Q: The target is Coenzyme Q-binding protein COQ10 START domain-containing protein, and the design is a minibinder.

Target sequence: MNLFVLRLRIFIMTKVGSRVFIDAPVERVFSRITQHDICNDWLEFVSSARYTTKEKTGVGASAHHWGQVMGRKMEWDGRVIEWAENDCIVWQAISGTPQAMRMKAVNRVENEGNGTRYSLEVEYMPPYSILGRIMDLVMIKRNIRKMVQHSTQNLKRILEQS

Starting binder: DPAKTKETTELLKQMLAVMKQIAQVRKDAANDPGADPDEVDAKLDALFAELAPLWHRVVDLLHELEQEAVAAGKLPPINN

Predicted complex (target, then binder):
């Protein structure tokens, strides 16, 4: 087994996303998705999250996450790398297990009629080069896509029930 | 560690067997216009439930083998 070959990085990020209409104002949707310490109520990847910085808003706000993907319990630290009020918030994983270390979550809200078009896009790089790419094609991408879709649907349900 | 290398190889063989079954399910569905999408999806989900833990163990073993090689000076440190 050649570990050197498996360490070769193929710089191709996989992107999966979902968009949903939410019958709530943009400000309500953005306010809810930026309450990251309760994101586990809707974000399927996360079981629990706690801020690790005093500042909870803006670029640099950081949190520790406990979650799971495809039945694997995972822990990672994430940091906000983009924050545009009532428009966009981007979280980047900065440490954690190999599966989590390159994950990025892009949240975007846009006015649509009297409500909001919410988009969630997750970017990741499967580990171990070609082996990871094969597993992405076979299994990983489909499972991540389902989790993203469920997450956007959960957020819609929560916000439309209040 | 030769034991970890052996375990990784055995797991890759088990993964290949499951992946062949996944490929067969997809092929059968593509060749059957009357296939129930929900039934096909359930079959795939069951096979993913078998495949995922094998993959997670392989990832863990590869990470451990990599760290051992770094400690022994056979690979440079990881800078991710």
């Amino acid at each position: 087994m050649n570990l050197f070959v498996l360490r070769l990085r193929i710089f191709i990020m996989t992107k999966v996303g979902s968009r949903v209409f939410i019958d709530a104002p943009v400000e309500r949707v953005f306010s809810r998705i930026t309450q990251h310490d309760i994101c586990n109520d809707w974000l399927e990847f996360v079981s629990s999250a706690r801020y690790t910085t005093k500042e909870k808003t803006g670029v640099g706000a950081s949190a520790h996450h406990w979650g799971q993907v495809m039945g694997r319990k995972m822990e990672w630290d994430g940091r906000v790398i983009e924050w545009a009020e009532n428009d966009c918030i981007v979280w980047q994983a900065i440490s954690g297990t190999p599966q989590a270390m390159r994950m990025k979550a892009v949240n975007r809200v846009e006015n649509e009629g009297n409500g909001t078009r919410y988009s969630l896009e997750v970017e990741y790089m499967p580990p171990y080069s070609i082996l990871g790419r094969i597993m992405d094609l076979v299994m990983i991408k489909r499972n991540i896509r389902k989790m993203v879709q469920h997450s956007t649907q959960n957020l819609k349900r929560i916000l439309e029930q209040s | 560690d030769p034991a970890k290398t052996k375990e990784t190889t055995e797991l890759l063989k088990q993964m290949l067997a499951v992946m062949k079954q996944i490929a067969q399910v997809r092929k059968d569905a593509a060749n059957d216009p009357g296939a129930d999408p929900d039934e096909v999806d359930a079959k795939l989900d069951a096979l993913f439930a078998e495949l995922a833990p094998l993959w997670h163990r392989v990832v863990d073993l590869l990470h451990e083998l990599e760290q051992e090689a770094v400690a022994a000076g056979k690979l440079p440190p990881i800078n991710n």

A: All structures and binding changes discussed here are computed predictions, not experimental observations.

Q: What does the binder mutation D41L do?

A: Predicted binding is reduced. Asp41, in the binder's second helix, forms salt bridges with the target's Arg142 and Lys146. Leucine cannot pair with either charge and only grazes Arg142, which probably explains the loss. The binder's Arg26 and Ala52 also lose contacts. Asp41 stays.

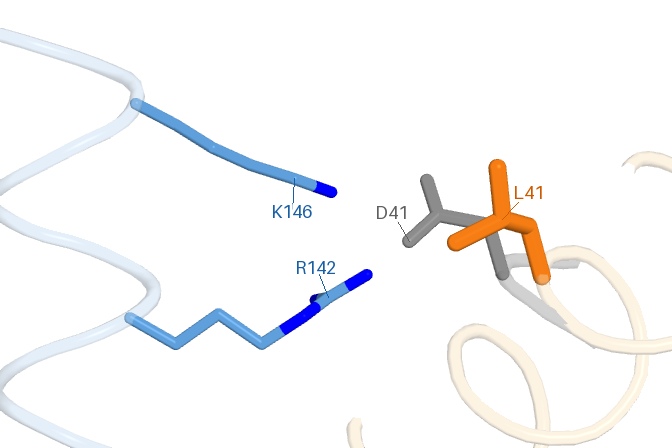
Close-up of D41L by the target's Arg142 and Lys146, with the old side chain gray, the new one orange and target residues blue. Here and below, any dashes link polar atoms that lie close in one sampled model; only those that persist from model to model count as bonds in the text.

Q: What about L51I, further along that helix?

A: Predicted affinity falls, so Leu51 is kept. Both side chains rest against the target's Met135 and Met139, and the variant even adds contacts elsewhere, so the contacts do not explain the result. Isoleucine branches close to the backbone and may suit the helix less well.

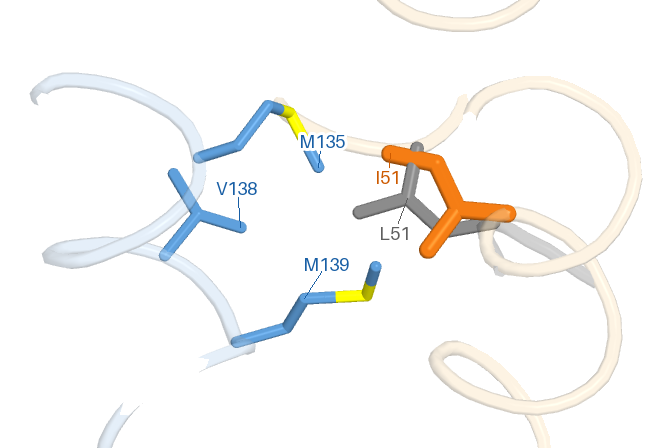
L51I beside the target's Met135, Val138 and Met139.

Q: And D60P?

A: Predicted binding is much weaker, and the mutation is dropped. Asp60, in the second helix, forms a salt bridge with the target's Arg72, whereas the variant cannot be placed reliably on the target. Proline removes the charge and lacks the backbone hydrogen a helix needs, so it likely disturbs both.

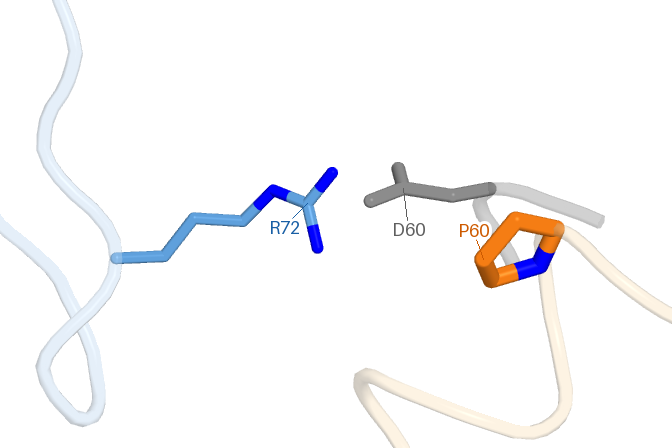
D60P with the target's Arg72.

Q: How does K6Q+H56F compare?

A: Predicted binding is improved, and this variant becomes the baseline. Position 6, in the first helix, makes no lasting target contact as lysine or glutamine. In the second helix, His56 lies against the target's Met70 and Arg72 and hydrogen-bonds to the Met70 backbone. Phe56 gives up that bond but keeps the packing, while the binder's Leu51 loses touch with the target's Met135. A nonpolar ring plausibly suits methionine and the long arginine side chain, but neither mutation can be credited alone.

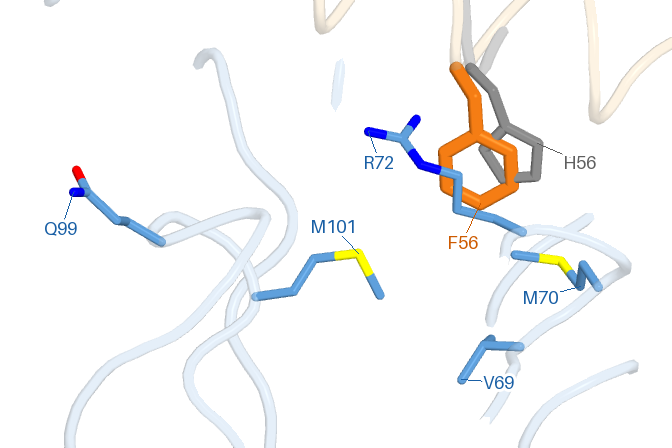
H56F among the target's Val69, Met70, Arg72, Gln99 and Met101.

Q: What happens with F56N on that baseline?

A: The variant is inferior by the score. Asparagine makes backbone hydrogen bonds with the target's Met70 and Arg72, but no longer packs against Met70 as phenylalanine does. This suggests that a ring's broad surface is worth more here than added polar bonds. Phe56 remains.

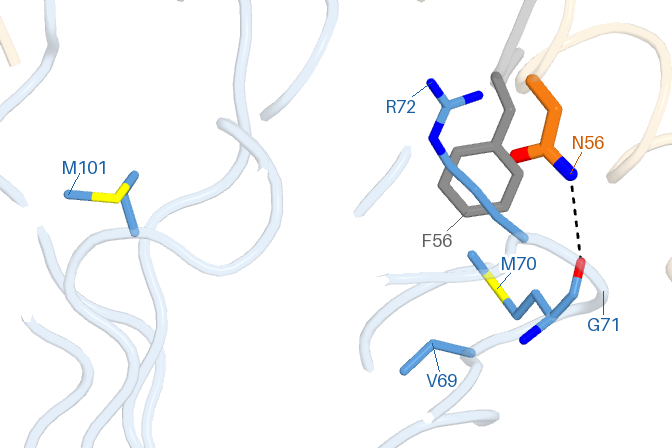
F56N near the target's Val69, Met70, Gly71, Arg72 and Met101.

Q: What does I78E do in the binder's tail?

A: Predicted binding is essentially unchanged. Ile78 only brushes the target's Arg7, while glutamate lies against it and forms salt bridges with Arg7 and Arg9. Nearby, the binder's Pro76 gains a contact and Leu75 loses one. Salt bridges from a loop may repay little more than the cost of displacing water and restricting motion. The baseline keeps Ile78.

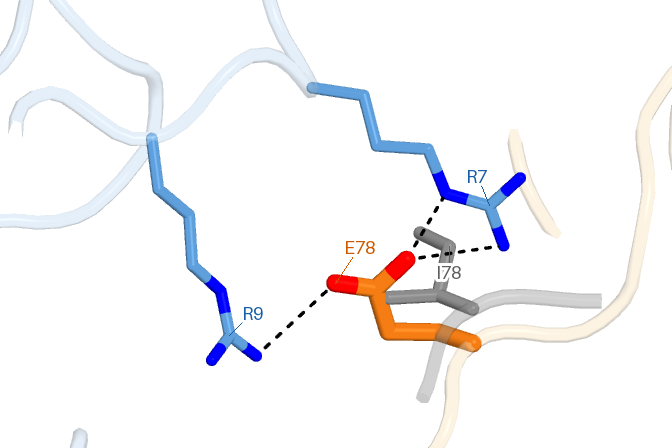
I78E with the target's Arg7 and Arg9.

Q: How does F56Y fare?

A: Predicted affinity holds about level, so Phe56 stays. Tyrosine preserves the packing against the target's Met70 and Arg72, reaches Met74 and Gln99, and hydrogen-bonds to the Val69 backbone. The ring common to both residues seems to be what counts.

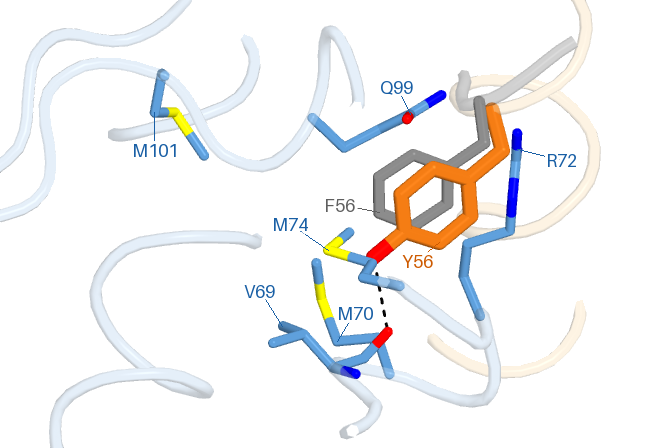
F56Y amid the target's Val69, Met70, Arg72, Met74, Gln99 and Met101.

Q: And D60N?

A: Predicted binding is weaker, and Asp60 is retained. Asparagine has nearly the same shape, but offers the target's Arg72 a hydrogen bond in place of a salt bridge. The negative charge itself therefore appears to matter.

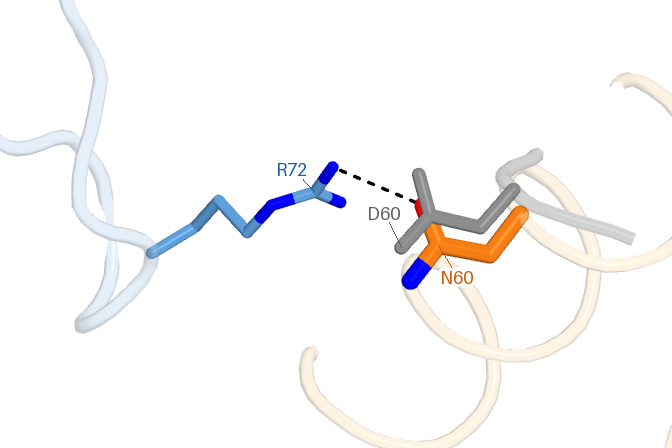
D60N facing the target's Arg72.

Q: What about E66V, late in the second helix?

A: Predicted affinity falls. Glu66 lies along the target's Arg7 and pairs with its charge, whereas the short, neutral valine holds no lasting contact. The binder's Thr8, Leu62 and Leu75 also lose contacts with the target's N-terminal segment, despite gains elsewhere. Glu66 probably helps anchor that segment, and it stays.

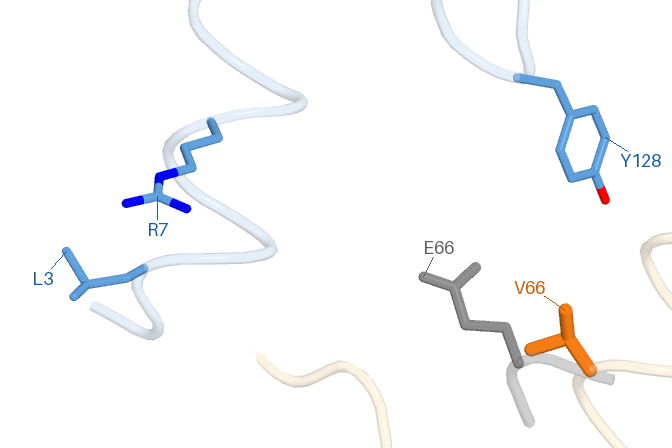
E66V near the target's Leu3, Arg7 and Tyr128.

Q: What is the effect of N80K, at the binder's C-terminus?

A: Predicted binding is about the same, and the mutation is not adopted. In the baseline, Asn80 only skims the target's Arg9, and lysine meets the target's Arg102 just as lightly. Neither seems to contribute much.

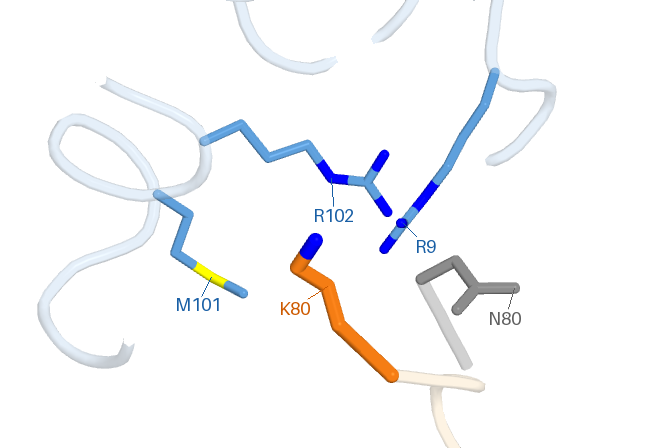
N80K with the target's Arg9, Met101 and Arg102.

Q: How does L44I+E66R do?

A: Predicted binding is greatly reduced, so neither mutation is kept. In the second helix, Leu44 rests against the target's Arg142, which isoleucine hardly reaches. Arg66 loses the salt bridge and packing with the target's Arg7, and may be repelled by it. The binder's Met19 and Ile22 also leave the target's Val138, and its Arg26 comes close to the like-charged Arg142. The outcome fits the E66V result, but the two mutations' shares cannot be separated.

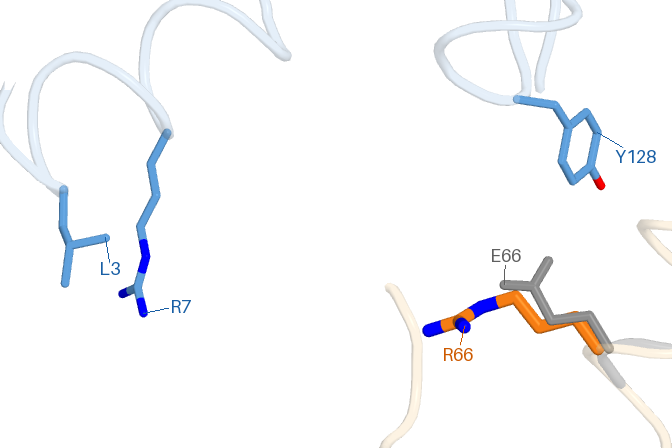
E66R near the target's Leu3, Arg7 and Tyr128.

Q: What about F56E?

A: The variant is far inferior by the score and is set aside. Phenylalanine's packing against the target's Met70 and Arg72 gives way to a complex that cannot be modelled with confidence. Although Arg72 is positive, a carboxylate apparently cannot replace a ring on this partly nonpolar surface.

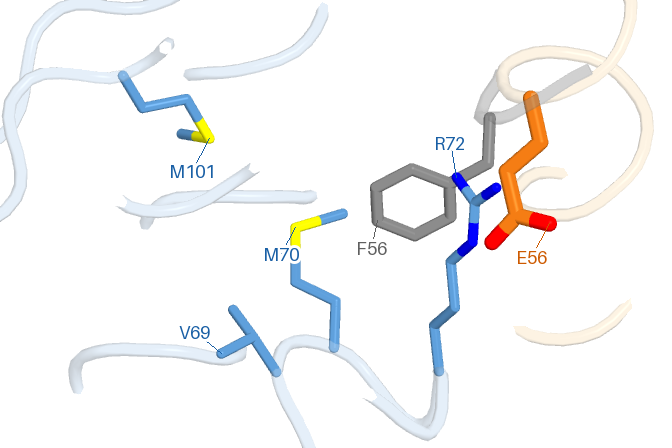
F56E by the target's Val69, Met70, Arg72 and Met101.

Q: And D1N, at the binder's N-terminus?

A: Predicted binding is stronger, and D1N joins the baseline. Neither aspartate nor asparagine keeps any contact with the target here, so the contacts offer no explanation.

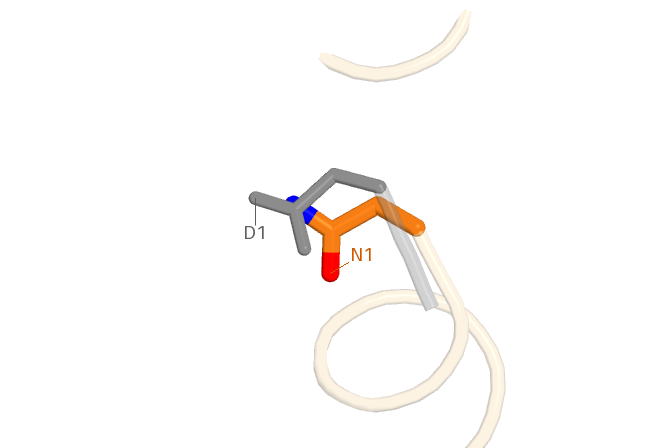
D1N, with no target residue close enough to be drawn.

Q: What does I22K do in the first helix?

A: Predicted affinity falls sharply, and Ile22 stays. Lysine still touches the target's Val138, as isoleucine does, but the surroundings loosen. The binder's Met19 leaves the target's Met135, its Ala52 leaves Met139, and its Arg26 loses a hydrogen bond to the Val138 backbone. A charge beside this hydrophobic patch likely unsettles both binder helices.

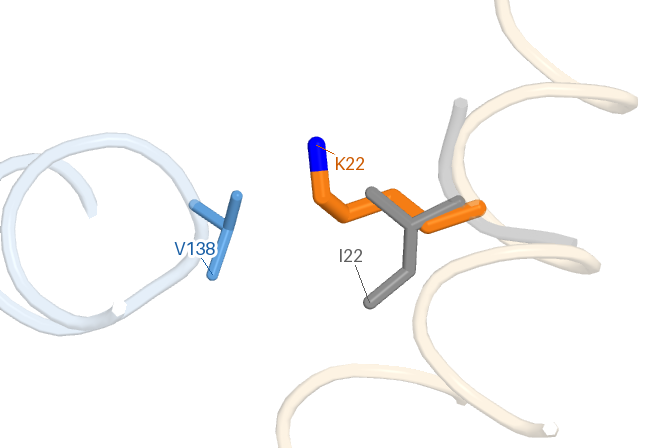
I22K against the target's Val138.

Q: How does F48D, in the second helix, compare?

A: Predicted affinity rises, and the variant becomes the baseline. Phe48 lies against the target's Met139 and Arg142. Aspartate keeps the Met139 contact, forms a salt bridge with Arg142 and hydrogen-bonds to Asn143. The binder's Arg26 also gains a hydrogen bond to the target's Leu137 backbone. Position 48 sits where the hydrophobic patch meets polar residues, and a small acid probably serves that boundary better than a ring.

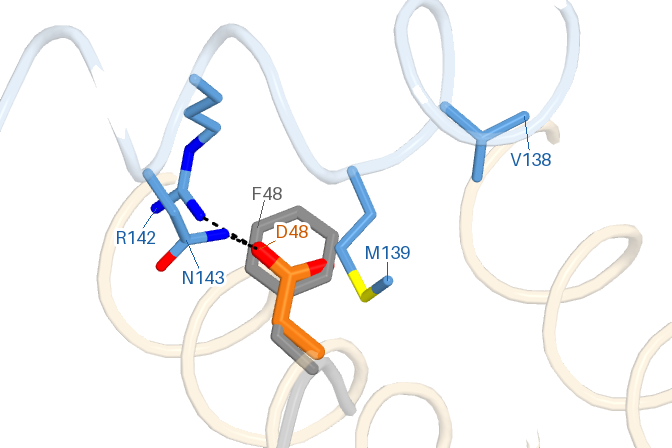
F48D with the target's Val138, Met139, Arg142 and Asn143.

Q: What does F56Y do on this baseline?

A: Predicted binding is again essentially unchanged, and Phe56 is kept. Phenylalanine now touches the target's Gln99 as well as Met70 and Arg72. Tyrosine trades Gln99 for Met74 and a hydrogen bond to the Val69 backbone. The two rings look interchangeable.

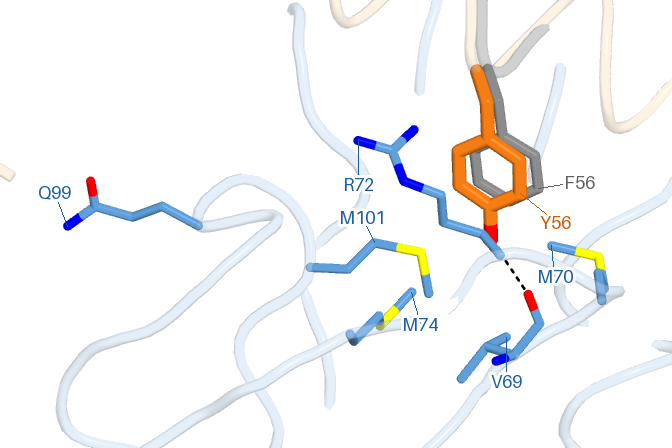
F56Y among the target's Val69, Met70, Arg72, Met74, Gln99 and Met101.

Q: Which design is best overall?

A: It carries D1N+K6Q+F48D+H56F, and its predicted binding is far stronger than the starting binder's, with a confidently modelled interface.

Final binder: NPAKTQETTELLKQMLAVMKQIAQVRKDAANDPGADPDEVDAKLDALDAELAPLWFRVVDLLHELEQEAVAAGKLPPINN

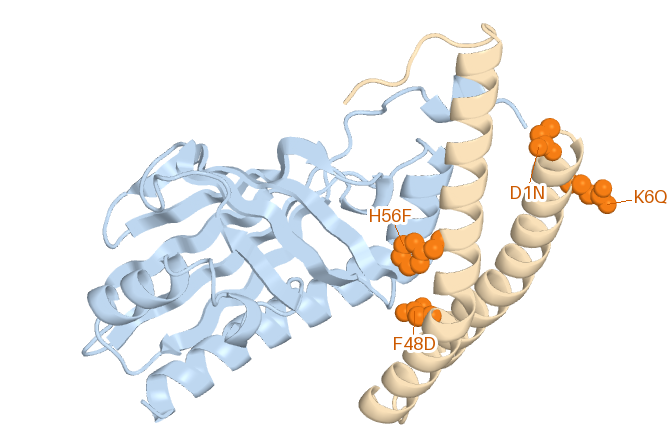
The whole final complex, with the target pale blue, the binder pale orange and the side chains that differ from the start as orange spheres.

Q: What does this target want from a binder?

A: The predictions favor a hydrophobic center with acids around it. The binder's Leu12, Met15, Met19, Ile22, Leu51 and Trp55 cover the target's Leu131, Met135, Val138 and Met139, though only positions 22 and 51 among these are probed. A second nonpolar group, the binder's Leu62, Leu65 and Leu75, meets the target's N-terminal segment. Position 56 does best with phenylalanine or tyrosine against the target's Met70 and Arg72.

For charge, the predictions favor the binder's Asp41 and Asp48, alongside the unvaried Asp45, facing the target's Arg142 and Lys146 region. They also favor the binder's Asp60 opposite Arg72 and its Glu66 opposite Arg7.

They argue against removing the acids at 41, 60 or 66, putting proline in the second helix, placing lysine at 22 or isoleucine at 51, and replacing the ring at 56 with asparagine or glutamate. Added contacts alone, such as salt bridges from the tail, need not raise predicted affinity.